User: The target is a CRM domain-containing protein from Bacillota.

Target sequence: MLTGKQRSYLKSIANGLKPITQIGKSGITDAFLEQLDLALNSREIVKVTILETSLLETKETANEVAQKVRAEFVQAIGNKFVIYRKNHENPKIELPKR

Starting minibinder: SRQAILEFMEDSVLDFYNFLMKQIPDDNDDEDIYDVLDDLDEDFSDVYDEVKEDMDEGVDGVAEIAKRKLRRLFRRILRRFLRVMRRQ

Structure prediction before any mutation:
């Protein structure tokens, strides 16, 4: 569970990220989730664009995706969202202490 | 254009976020300030949706409307942010 300080730190990292992929008309697919899982393993934090053609709401979609890939919700801004999942075997991001 | 207005709004809130984050001491242990930042996210989502609805309805001058709504939002959030910071 992320503290407010930790989530805000992750948001500061996220501000510099480019989206790695997008969700379109097909919505949340198995292929999308598989791609996202691999990206979380290598990067720990990812940004996703939700295309208007998907007709999906950003925060709701972010929470559903986070649950499905066992990640933490970080941010939903506009049509983009950010999620985080720690790689315990090969950590990349050092979160600030509580 | 629709896309340009929405990107302007997103860029503006991220800039404001970065500004606020820089004001928080590294050794801050009060979670209340981070709640204000979360409220910014939620309130921005409402404003973003309102502007999208205005564009869908064909409202004139939507770019200026978006600017006014953002200024109002940022002013309100900044006031709360400063109030919490003073208690520290």
């Amino acid at each position: 569970m992320l503290t407010g300080k930790q989530r805000s730190y992750l948001k500061s990292i996220a501000n510099g990220l480019k989206p790695i992929t997008q969700i379109g008309k097909s919505g949340i697919t198995d292929a999308f989730l598989e791609q996202l899982d691999l990206a979380l393993n290598s990067r720990e934090i990812v940004k996703v664009t939700i295309l208007e053609t998907s007709l999906l709401e950003t925060k709701e979609t972010a929470n559903e995706v986070a649950q499905k890939v066992r990640a933490e919700f970080v941010q939903a801004i506009g049509n983009k969202f950010v999620i985080y999942r720690k790689n315990h075997e090969n950590p990349k991001i050092e979160l600030p202490k509580r | 254009s629709r896309q340009a207005i929405l990107e302007f709004m997103e860029d503006s809130v991220l800039d404001f976020y970065n500004f606020l984050m820089k004001q928080i001491p590294d050794d801050n242990d009060d979670e209340d300030i981070y709640d204000v930042l979360d409220d910014l996210d939620e309130d921005f989502s409402d404003v973003y949706d309102e502007v999208k609805e205005d564009m869908d309805e064909g409202v004139d001058g939507v770019a200026e409307i978006a600017k006014r709504k953002l200024r109002r939002l940022f002013r309100r959030i900044l006031r709360r942010f400063l109030r919490v910071m003073r208690r520290q």

All structures and binding outcomes here are computed predictions, not laboratory measurements.

Does the binder's D38Y variant show enhanced predicted affinity over the starting design?

Reply: No, diminished. D38, in the binder's second helix, forms salt bridges with target R7 and K11, whereas tyrosine only grazes target K11 and K59. A bulky, neutral ring seems ill suited to this basic patch. The starting design remains the parent.

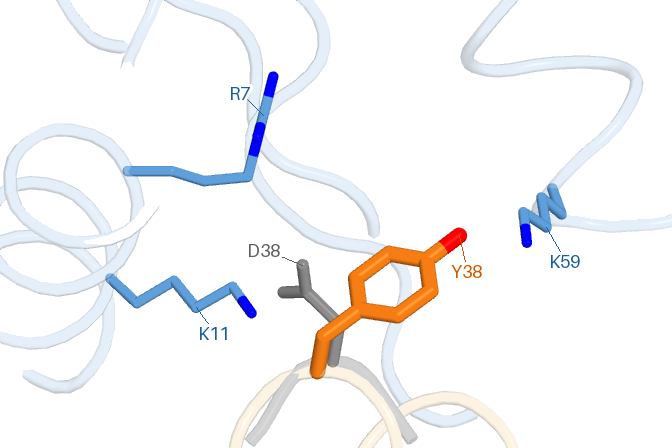
D38Y is shown with the old side chain in gray, the new one in orange, and target R7, K11 and K59 in blue. These views use one predicted model apiece and draw its polar contacts as dashes; the description keeps to bonds found in a majority of the models.

User: In the model, does M21A tighten or loosen the complex?

Reply: It tightens the modelled complex, and this design becomes the parent. M21, in the first helix, rests against target S8. Alanine just brushes target S12, while binder L14 gains contact with target I77. The smaller side chain may let the helix settle more favorably.

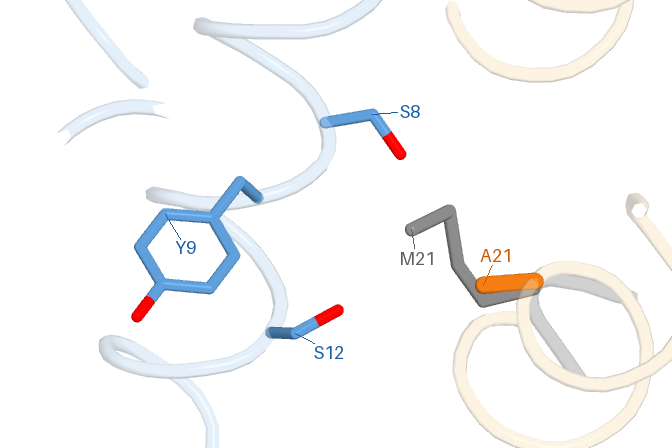
M21A is shown with target S8, Y9 and S12.

User: Would L37F disrupt binding?

Reply: Yes, predicted binding suffers, so L37 stays. This second-helix leucine skims target S8 and K11. Phenylalanine presses against S8, but binder L14 loses target I77, suggesting that the extra bulk shifts the fit elsewhere.

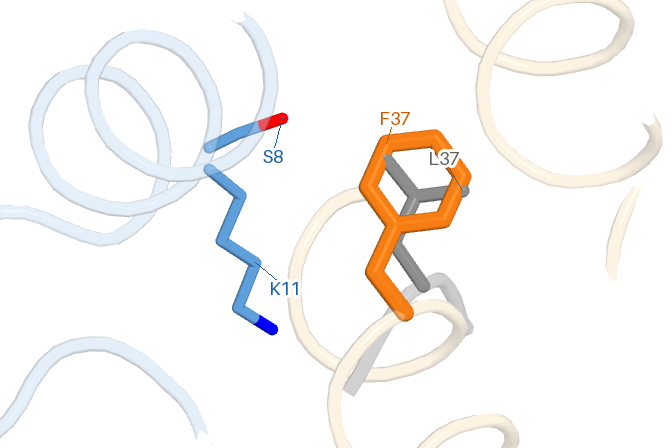
L37F appears beside target S8 and K11.

User: Does N18K enhance predicted affinity over the parent?

Reply: No, it is comparable, and N18 stays. The first-helix asparagine lies against target N15, which lysine scarcely reaches. Binder L14 again loses target I77, so that loss alone probably cannot explain the L37F result.

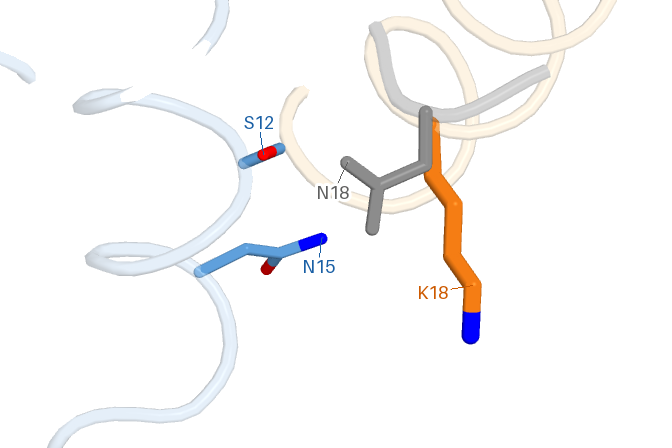
N18K is drawn with target S12 and N15.

User: Does E31D tighten or loosen the modelled complex?

Reply: Neither, so the parent stands. E31, early in the second helix, hydrogen-bonds to the backbone of target G4. The shorter aspartate makes no lasting contact, which suggests that this bond is dispensable.

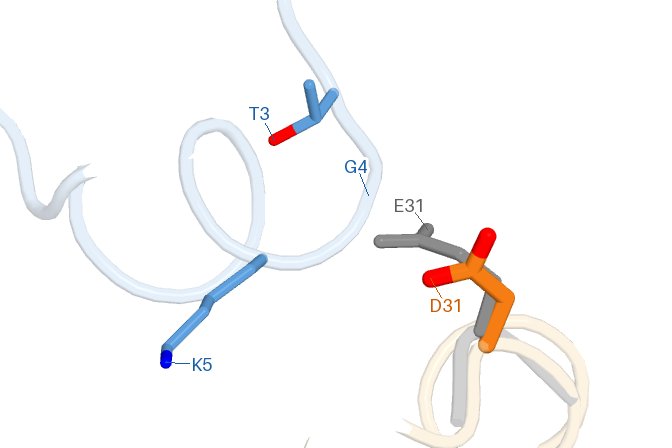
E31D is shown near target T3, G4 and K5.

User: Would D41Y disrupt binding?

Reply: No, predicted binding looks undisturbed. D41, in the second helix, pairs with the charge of target K11 and touches target I77. Tyrosine lies against target K11, Q75 and I77 and hydrogen-bonds to target N15. Binder D35 gains a salt bridge to target R7, while binder V13 loses I77. The gains and losses may cancel, and D41 is retained.

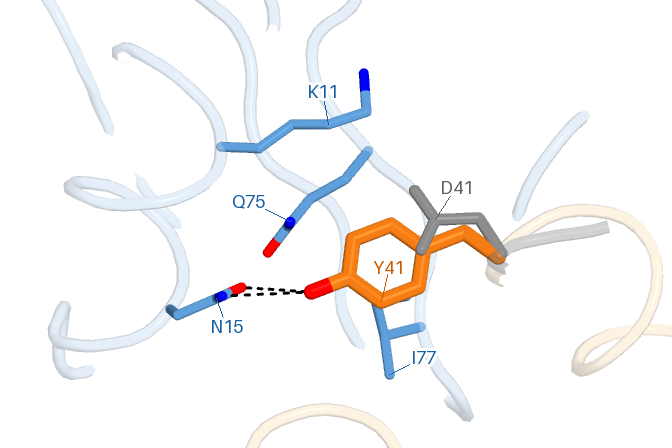
D41Y appears among target K11, N15, Q75 and I77.

User: Does the D38N design show higher predicted affinity?

Reply: No, it is similar, and D38 stays. Asparagine trades the salt bridges to target R7 and K11 for a hydrogen bond to K11. Given the tyrosine result, a compact polar side chain seems more important here than charge itself.

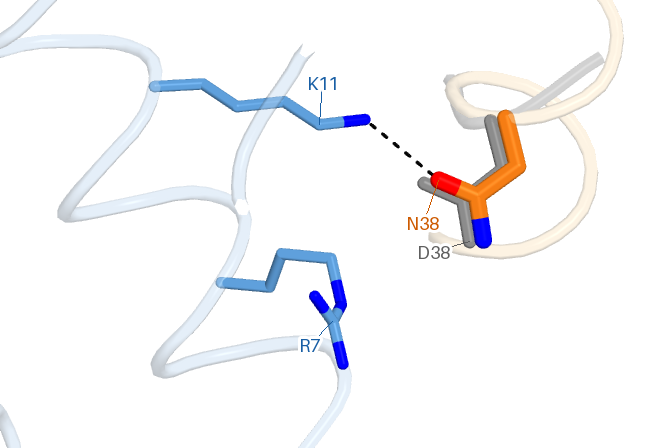
D38N is shown with target R7 and K11.

User: In the model, is the complex tighter or looser with S45N?

Reply: It is predicted to be tighter, and S45N joins M21A in the parent. S45, in the second helix, hardly reaches target A76. Asparagine hydrogen-bonds to the backbone of target A76 and G78, its longer side chain apparently spanning a gap that serine cannot.

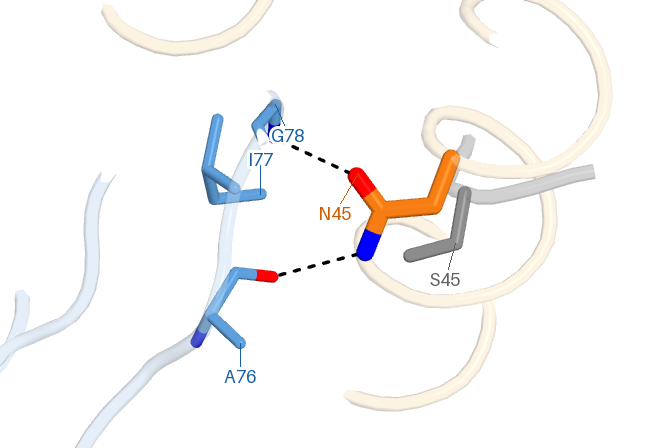
S45N is drawn beside target A76, I77 and G78.

User: Would Y34N disrupt binding?

Reply: Yes, binding is predicted to weaken, so Y34 stays. Its ring, on the second helix, covers target G4, K5 and S8. Asparagine keeps contact with G4 and hydrogen-bonds to S8, but binder Y17, D26 and E31 lose their hydrogen bonds to target S8, K5 and G4, respectively. The broad ring may hold this whole region against the target helix.

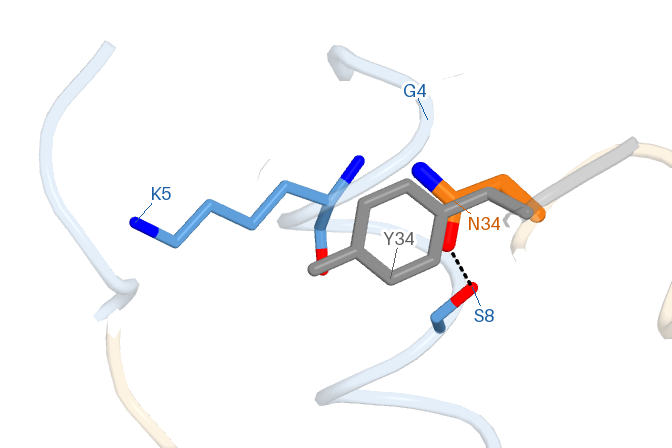
Y34N appears with target G4, K5 and S8.

User: Does E42I improve on the parent's predicted affinity?

Reply: No, the two are comparable, and the parent stands. E42, in the second helix, forms a salt bridge with target K59, which isoleucine only brushes. The pairing may add little, as is common where water competes for the charges.

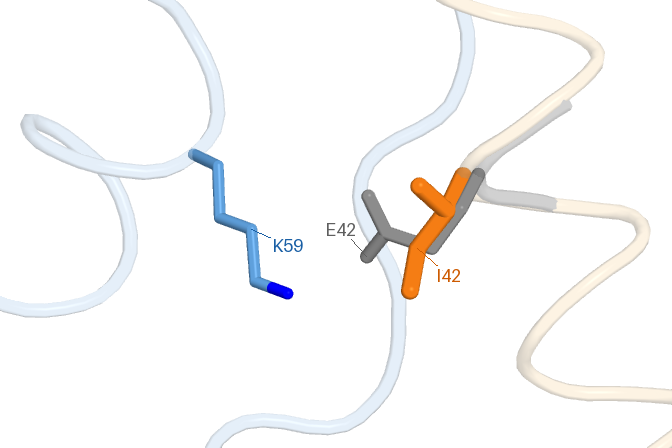
E42I is shown beside target K59.

User: Does F44L tighten or loosen the computed complex?

Reply: It loosens it in the model, so F44 is kept. This second-helix ring sits against target I77. Leucine makes only glancing contact, and although binder E10 now meets I77, that apparently cannot replace the ring's hydrophobic cover.

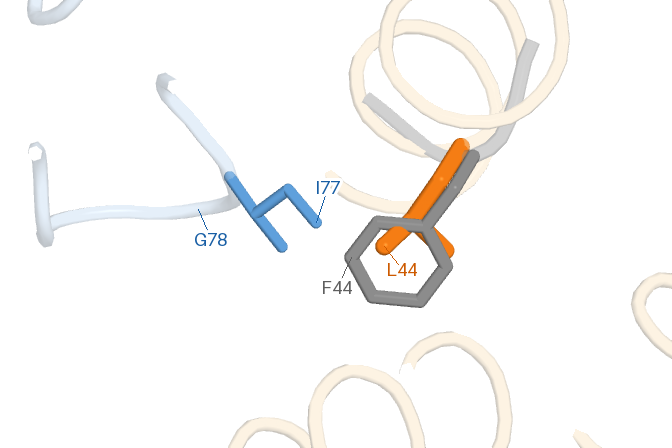
F44L is drawn with target I77 and G78.

User: Would R2H disrupt binding?

Reply: No, expected binding is about the same, and R2 stays. At the start of the first helix, arginine forms a salt bridge with target E52, while histidine finds no stable partner. That bridge appears optional.

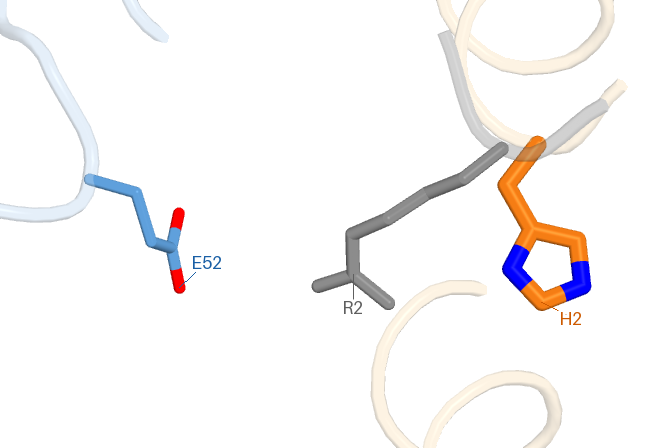
R2H appears near target E52.

User: Does E42R show enhanced predicted affinity?

Reply: No, comparable, so it is not carried forward. Arginine gives up the salt bridge to target K59 and has no persistent target contact. Even charge reversal is tolerated, perhaps because the flexible side chain can turn away.

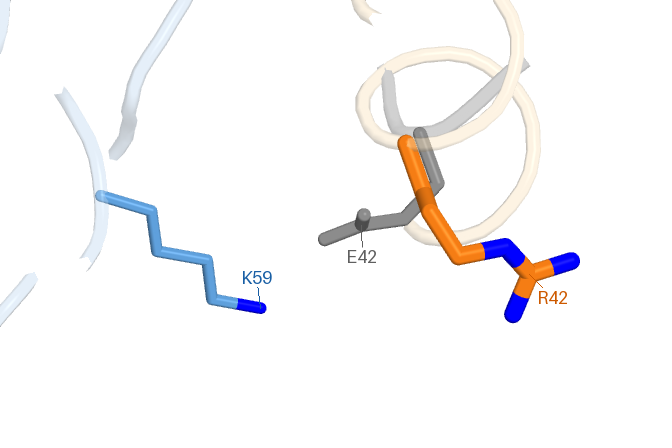
E42R is shown with target K59.

User: In the model, does Y34E tighten or loosen the complex?

Reply: It greatly loosens the modelled complex, and Y34 stays. Like asparagine, glutamate touches target G4 and hydrogen-bonds to target S8 but loses the ring's contact with target K5. Binder E31 also loses its bond to G4. Both results point to a need for the ring, though the contacts do not explain why glutamate costs more.

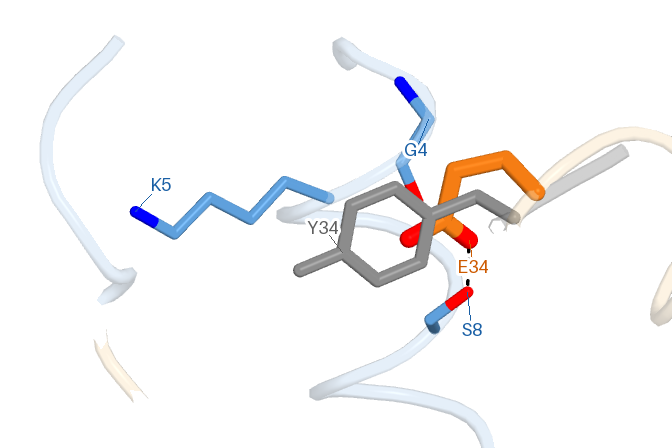
Y34E is drawn beside target G4, K5 and S8.

User: Would Y17E disrupt binding?

Reply: No, it enhances predicted binding, making this design the parent. Y17, in the first helix, hydrogen-bonds to target S8 and leans on target K11. Glutamate instead forms a salt bridge with K11 and a hydrogen bond with target Q75. Binder D41 also gains a bond to Q75 and binder E31 meets target T3, while binder N18 loses its bond to target N15. A better charge match around K11 is a plausible cause.

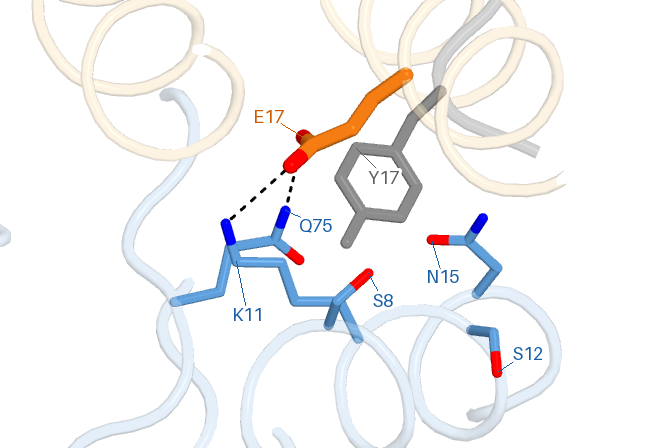
Y17E appears among target S8, K11, S12, N15 and Q75.

User: Does Y48F show enhanced predicted affinity over this parent?

Reply: No, it is comparable, and Y48 stays. This second-helix tyrosine rests on G78 in a target loop, and phenylalanine contacts both target G78 and N79. The hydroxyl seems unnecessary.

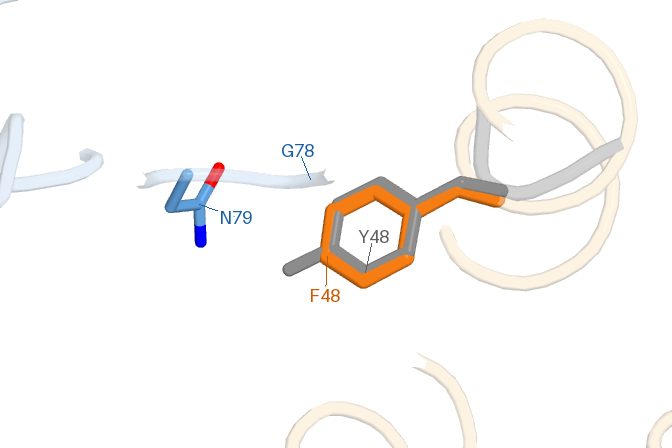
Y48F is shown with target G78 and N79.

User: Does E42D tighten or loosen the modelled complex?

Reply: Neither, so the parent stands. Aspartate keeps the salt bridge to target K59 but loses glutamate's close packing against it. As with isoleucine and arginine, the choice at binder position 42 seems to matter little.

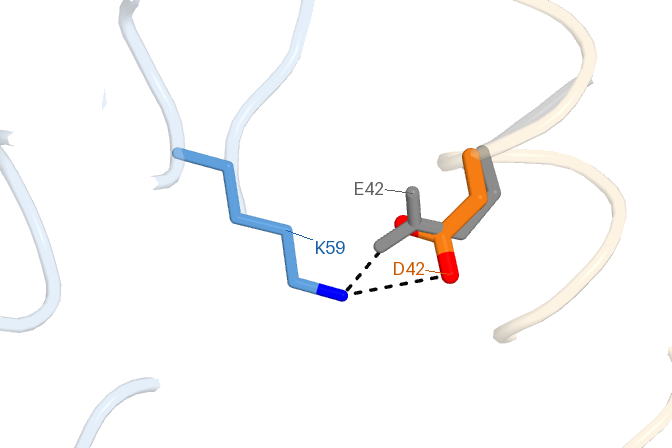
E42D is drawn beside target K59.

User: Which design is best overall?

Reply: The one combining M21A, S45N and Y17E. It is predicted to bind far better than the start, and its interface is modelled with confidence.

Its sequence is: SRQAILEFMEDSVLDFENFLAKQIPDDNDDEDIYDVLDDLDEDFNDVYDEVKEDMDEGVDGVAEIAKRKLRRLFRRILRRFLRVMRRQ

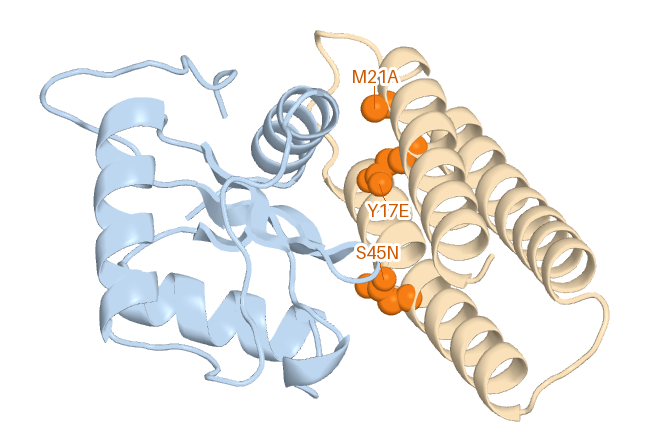
The whole final complex shows the target in pale blue, the binder in pale orange, and side chains that differ from the start as orange spheres.

User: What does this target want from a binder?

Reply: The predictions favor aromatic rings at binder position 34, over target G4, K5 and S8, and at position 44, against target I77, which binder V13 and L14 also cover. Around target K11 they favor glutamate at binder position 17 and a compact polar residue, aspartate or asparagine, at 38. They also prefer asparagine at 45, reaching the target backbone at A76 and G78, and a small alanine at 21.

Binder positions 2, 18, 31, 41, 42 and 48 tolerate the replacements tried, so a modelled salt bridge or hydrogen bond is not necessarily an important one. The predictions argue against bulky rings at 37 or 38, shrinking F44 to leucine, and exchanging Y34 for asparagine or, above all, glutamate.